Interviewer: What chemical problem does this site pose?

Designer: The target, a DUF3562 domain-containing protein from Phytohabitans, offers a mostly helical surface where hydrophobic side chains lie beside both positive and negative charges. A binder has to cover the greasy part while leaving the polar groups with partners or water. All structures and outcomes here are model predictions, untested by experiment.

Interviewer: The target sequence is: MTSEQDRPLIDEELREQFAVDHLKQALTSDFDDHPATEVEQAVEDAREQYADAPVRDFVPNLVERDARDRLKESG

The starting nanobody, numbered sequentially like the target rather than by an antibody scheme, is: QVQLVESGGGLVQAGGSLTLSCVASGRTDSIDDMGWFRQAPGKEREFVAAINLFYGRTNYADSVKGRFTISRDDAKNTVYLQMNSLKPEETAVYYCAAVEVPRRGGRRDLRYYWGQGTQVTVSS

A model of the two together, with the target as the first chain:
């Protein structure tokens, strides 16, 4: 990571949010023995763990790994 | 700890194709994701594509969707970027990147690794 400038929050947040929304849809399908609200919460809990990650472009994939692990443990 | 080496760059005409490779070596068992970024002279480095090494989920920058494909070969610790329909504005140094996530601890333990880059030049 070499960029130190603040990026426009709206653009970065929108790209990440679209990826997170797609992730929630995919995980709701994959973990259909869980309520959709539980899946959404697992994704958001995992996302909070990466709130300060300096390279945001990896965050949706990192969140997927953690959210899947949380859902496997609860199911 | 982790070393990334890119290859496959070169000169190609607009509309052409190239495949980049990134070989990871060292202690690679903690690597969660690998991906590609690029940087043209005088511009900020920008994201191109990423792949999760456990679930295979891919993500692409909007500007390359439909034309670029990221894939992996786990047996060779190698990630590929297939680039089709290349445009002159995609001339840049392409960098492989990896993120290491410890299985315990917090997000402050993330480690990022970067290759030295491979030049892609797309002529009109």

The first variant changes the binder's aspartate 32 to tyrosine and tyrosine 55 to phenylalanine. What do they touch?

Designer: Asp32 in CDR1 meets target Leu62 and forms a salt bridge with Arg65. Tyr55 in CDR2 lies against target Glu64, Arg65 and Arg68 and hydrogen-bonds to Lys72. The variant is inferior by the score to the starting design, which remains our reference, the best so far. No reliable pose emerges. Losing polar interactions may matter, but the swaps cannot be judged separately.

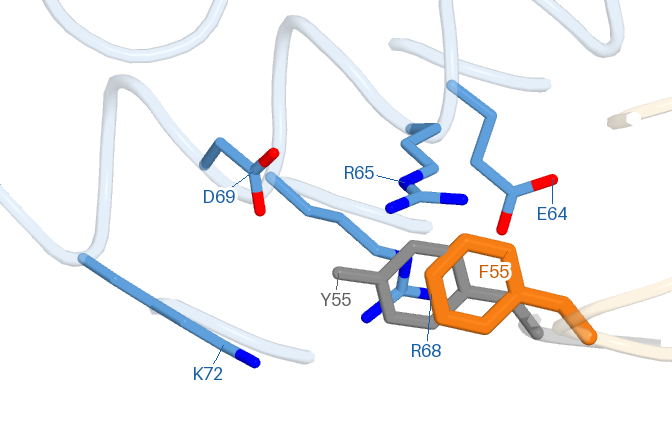
Tyrosine 55 to phenylalanine, with the old side chain gray, the new one orange, and target Glu64, Arg65, Arg68, Asp69 and Lys72 blue. These views use one predicted model apiece and draw its polar contacts as dashes; the discussion ignores those that don't recur across predictions.

Interviewer: What about tyrosine 55 to arginine with tyrosine 112 to leucine?

Designer: Tyr55 covers that charged stretch, while Tyr112 in CDR3 rests on target Pro54, Val55 and Phe58. The pair is predicted to weaken binding greatly. The binder cannot be placed with confidence, so lost aromatic packing is only a possible cause.

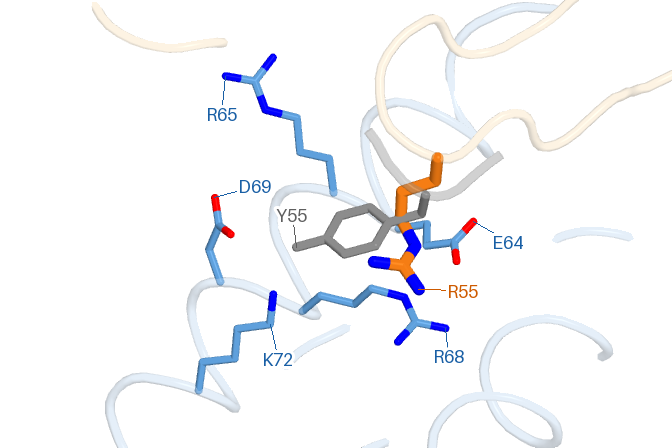
Tyrosine 55 to arginine, near target Arg65, Arg68 and Lys72.

Interviewer: And asparagine 52 to leucine with arginine 57 to glycine, both in CDR2?

Designer: Asn52 touches target Asn61. Arg57 makes a backbone hydrogen bond to that residue and a salt bridge with target Glu64. The modelled interface improves, and this becomes the reference. Leu52 reaches target Asn61, Glu64 and Arg65, while Gly57 only grazes the surface. Binder Tyr55 gains a hydrogen bond to target Asp69, though binder Phe54 leaves target Arg65. Leucine may suit the hydrocarbon stems of charged side chains, but neither swap is isolated.

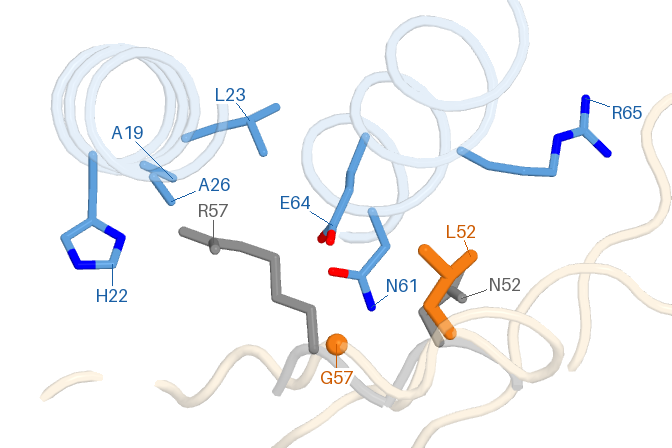
Asparagine 52 to leucine and arginine 57 to glycine, with target residues including Asn61, Glu64 and Arg65.

Interviewer: How does aspartate 33 to valine fare?

Designer: Asp33 in CDR1 sits against target Phe58 and hydrogen-bonds to Asn61. The swap is predicted to strengthen binding and is carried forward. Val33 gives up the hydrogen bond but touches target Phe58, Asn61 and Leu62, while binder Val99 and Val101 lose Leu62. Stripping water from a carboxylate is costly, so a small hydrophobic group probably suits this patch better.

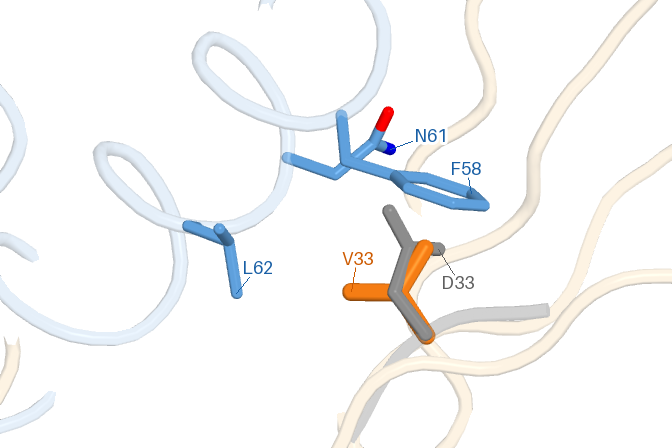
Aspartate 33 to valine, beside target Phe58, Asn61 and Leu62.

Interviewer: What happens with valine 33 to aspartate plus alanine 50 to proline?

Designer: Val33 holds the patch just described, and Ala50 in CDR2 touches target Phe58. The modelled interface deteriorates sharply. Asp33 recovers its hydrogen bond, but Pro50 has no stable contact, and binder Leu52 loses target Glu64 and Arg65. Undoing the valine presumably costs something, and proline may also distort the strand leading into the loop.

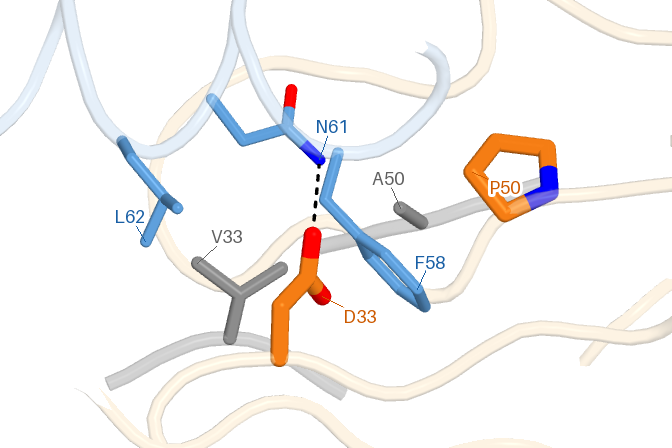
Valine 33 to aspartate and alanine 50 to proline, with target Phe58, Asn61 and Leu62.

Interviewer: Next is glycine 57 to threonine with proline 102 to arginine.

Designer: Gly57 by now has a backbone hydrogen bond to target Asn61, and Pro102 in CDR3 has no lasting contact. This variant is superior by the score and becomes the reference. Thr57 keeps the backbone bond, and both touches and hydrogen-bonds to target Glu64. Arg102 finds no steady partner, but its neighbor Arg103 gains a salt bridge with target Asp66, and binder Phe54 returns to target Arg65. Either the threonine's contacts or a shift in CDR3 could be responsible.

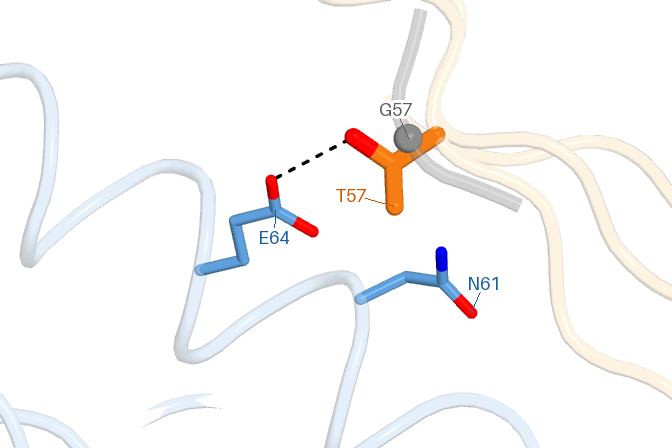
Glycine 57 to threonine, beside target Asn61 and Glu64.

Interviewer: What does glutamate 100 to leucine do?

Designer: Glu100 in CDR3 makes no consistent contact with the target. The modelled interface is about as good as before, so the reference stays. Leucine also finds nothing to hold, which may explain the indifference.

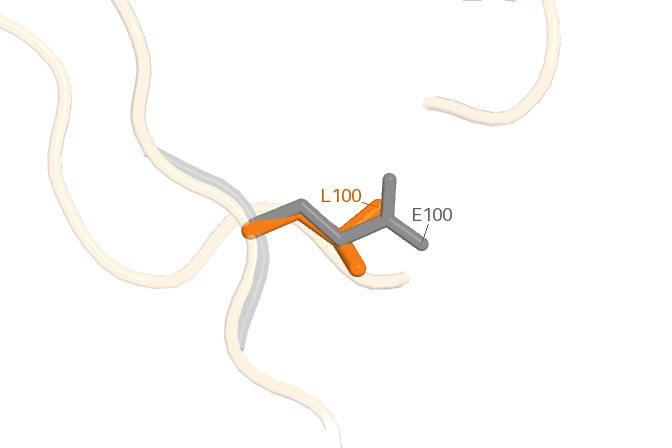
Glutamate 100 to leucine, with no target residue near enough to draw.

Interviewer: And serine 30 to glycine?

Designer: Ser30 in CDR1 lies outside the contact surface. The variant is roughly level by the score and is not kept. Gly30 also stays clear of the target, and any added flexibility seems to matter little.

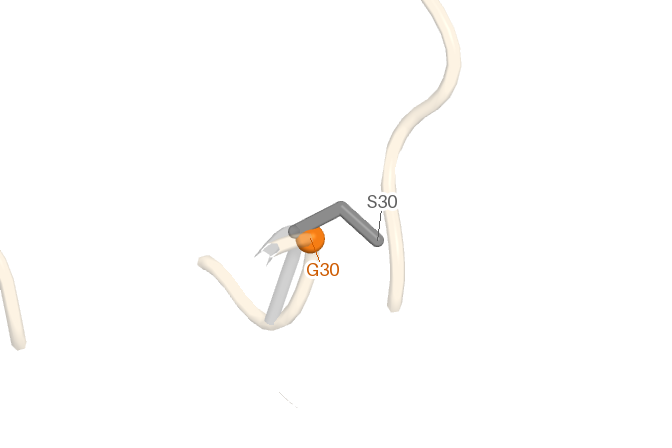
Serine 30 to glycine, with no target residue in drawing range.

Interviewer: How about arginine 104 to serine?

Designer: Arg104 in CDR3 has no regular partner on the target. Predicted binding is essentially unchanged, and arginine stays. Serine has no partner either, suggesting that this charge contributes little.

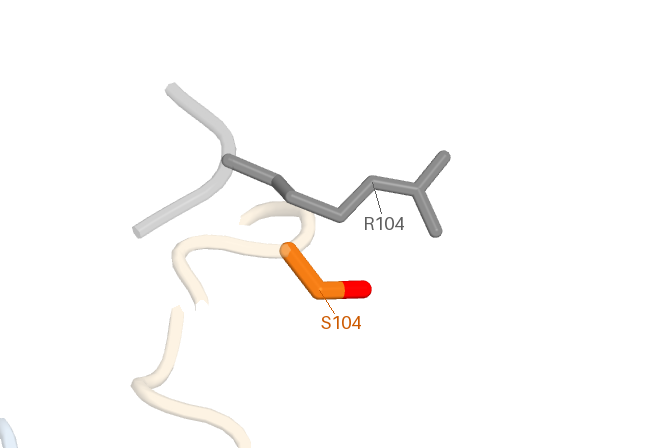
Arginine 104 to serine, with no target residue close enough to show.

Interviewer: What comes of leucine 52 to asparagine with threonine 57 to arginine?

Designer: Leu52 spans target Asn61, Glu64 and Arg65, and Thr57 hydrogen-bonds to Asn61 and Glu64. Restoring the starting residues is predicted to weaken binding. Asn52 bonds to the backbone of target Asn61 but lacks the broader packing. Arg57 regains its salt bridge with target Glu64, yet approaches the positive Arg68, and binder Tyr55 loses target Asp69 and Lys72. These costs plausibly outweigh the salt bridge.

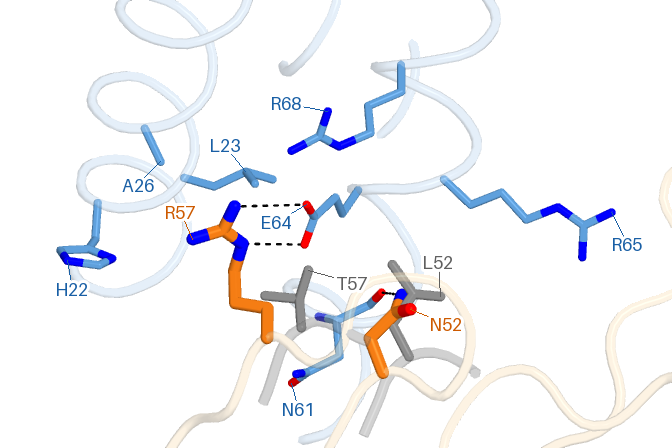
Leucine 52 to asparagine and threonine 57 to arginine, with target residues including Asn61, Glu64, Arg65 and Arg68.

Interviewer: What about tyrosine 112 to tryptophan?

Designer: Tyr112 lies across target Pro54, Val55 and Phe58. By the score, the variant is far inferior. Trp112 keeps Val55 and Phe58 but misses Pro54, and binder Leu110 loses target Ala53. Despite new contacts elsewhere, the larger ring appears to fit poorly against this target loop.

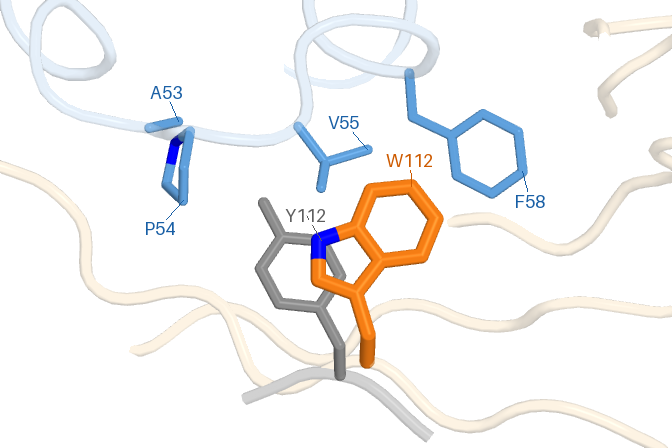
Tyrosine 112 to tryptophan, with target Ala53, Pro54, Val55 and Phe58.

Interviewer: And tyrosine 55 to glutamine?

Designer: In the reference, Tyr55 leans on target Arg65, Arg68 and Lys72 and hydrogen-bonds to Asp69. This swap alone is predicted to weaken binding severely. The pose is too uncertain to read new contacts. Glutamine can form hydrogen bonds, but probably cannot replace a broad ring lying along those long side chains.

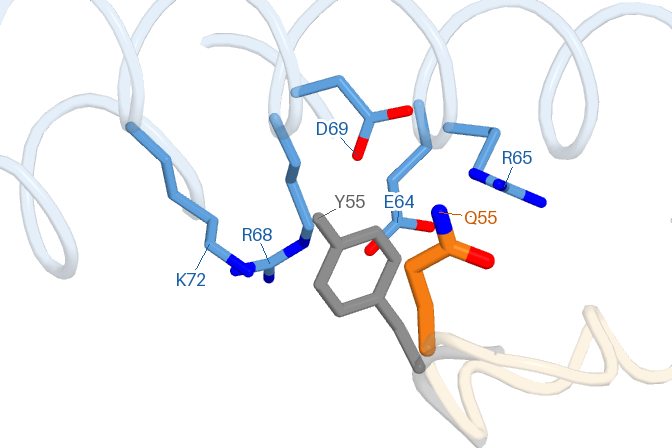
Tyrosine 55 to glutamine, laid onto the reference pose, near target Arg65, Arg68, Asp69 and Lys72.

Interviewer: How do alanine 97 to threonine and alanine 98 to asparagine behave together?

Designer: At the base of CDR3, Ala97 contacts target Phe58 and Ala98 just brushes it. The modelled interface deteriorates markedly. Thr97 still meets Phe58, Asn98 has no stable contact, and binder Tyr55 loses target Lys72. These small changes hardly explain the drop, though larger side chains might strain the loop's base.

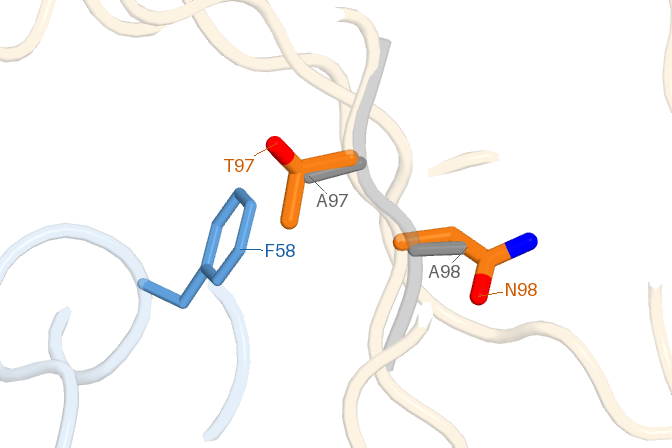
Alanine 97 to threonine and alanine 98 to asparagine, near target Phe58.

Interviewer: What of isoleucine 51 to arginine with arginine 108 to serine?

Designer: Ile51 in CDR2 skims target Asn61. Arg108 in CDR3 rests on target Tyr50 and forms a salt bridge with Asp66. The result is far inferior by the score. Ser108 keeps Tyr50 but loses the bridge, while Arg51 still scarcely reaches the target. The missing charge pair could be the cause, as could disturbed packing within the nanobody.

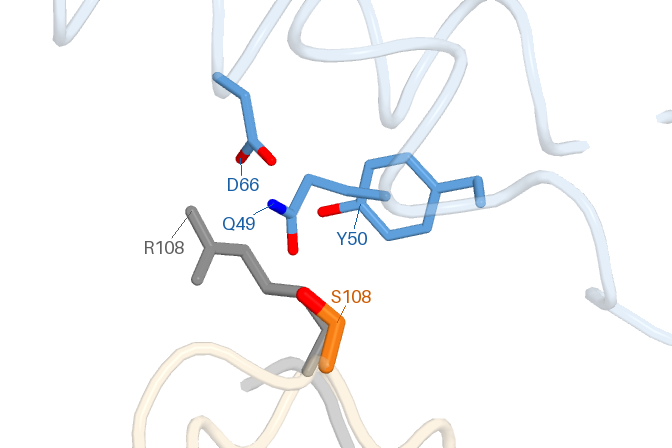
Arginine 108 to serine, with target Gln49, Tyr50 and Asp66.

Interviewer: Then asparagine 59 to lysine with valine 99 to tyrosine?

Designer: Asn59 in CDR2 lightly touches target Asp57, Pro60 and Asn61, and Val99 in CDR3 sits on target Phe58. Together the swaps are predicted to weaken binding substantially. No dependable pose is available. Tyrosine might crowd Phe58, but the lysine cannot be ruled out.

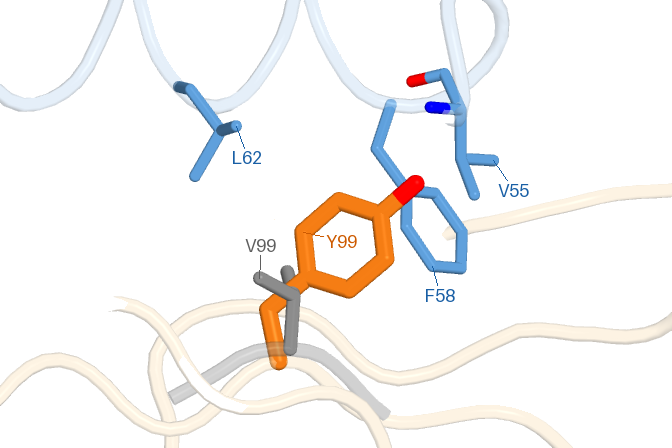
Valine 99 to tyrosine, laid onto the reference pose, with target Val55, Phe58 and Leu62.

Interviewer: And isoleucine 51 to valine?

Designer: Ile51 has only that glancing contact with target Asn61. The variant is comparable by the score, so the reference stands. Val51 grazes the same residue, and its similar branched shape probably preserves the local structure.

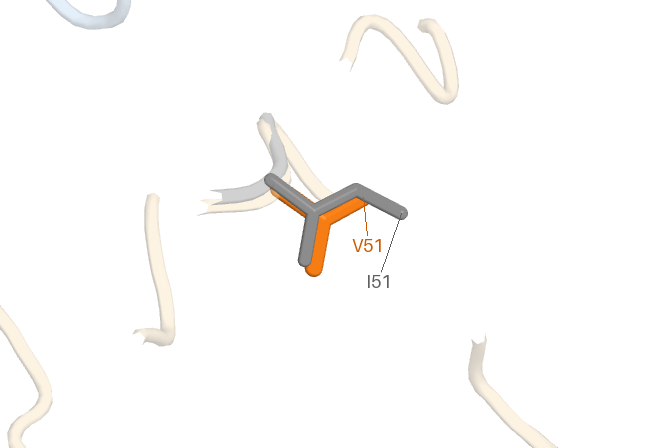
Isoleucine 51 to valine, with no target residue near enough to appear.

Interviewer: Which design comes out best overall?

Designer: The one carrying aspartate 33 to valine, asparagine 52 to leucine, arginine 57 to threonine and proline 102 to arginine. It is far superior to the start by the score, and its interface is confidently predicted.

Its sequence is: QVQLVESGGGLVQAGGSLTLSCVASGRTDSIDVMGWFRQAPGKEREFVAAILLFYGTTNYADSVKGRFTISRDDAKNTVYLQMNSLKPEETAVYYCAAVEVRRRGGRRDLRYYWGQGTQVTVSS

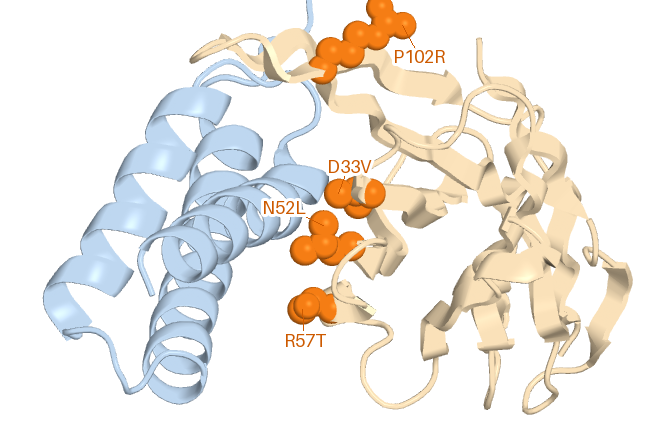
The whole final complex, with the target pale blue, the binder pale orange, and side chains that differ from the start as orange spheres.

Interviewer: So what does this target want from a binder?

Designer: The predictions favor a close hydrophobic fit around target Phe58, built from binder Val33, Phe37, Ala50, Ala97, Val99 and Tyr112. Single swaps give the clearest evidence: valine over aspartate at 33, and tyrosine over tryptophan at 112.

Along the charged helix, they favor binder Tyr55, with its ring against the basic side chains and a hydrogen bond to target Asp69. Hydrophobic Leu52 and small, polar Thr57 also appear suitable, although their evidence comes from paired swaps. Binder Asp32 pairs with target Arg65, and binder Arg103 and Arg108 with target Asp66.

They argue against replacing either of those tyrosines and, less certainly, against adding bulk or proline around target Phe58 or removing the charge at binder 108. The swaps at binder positions 30, 100 and 104, away from the interface, offer no predicted gain.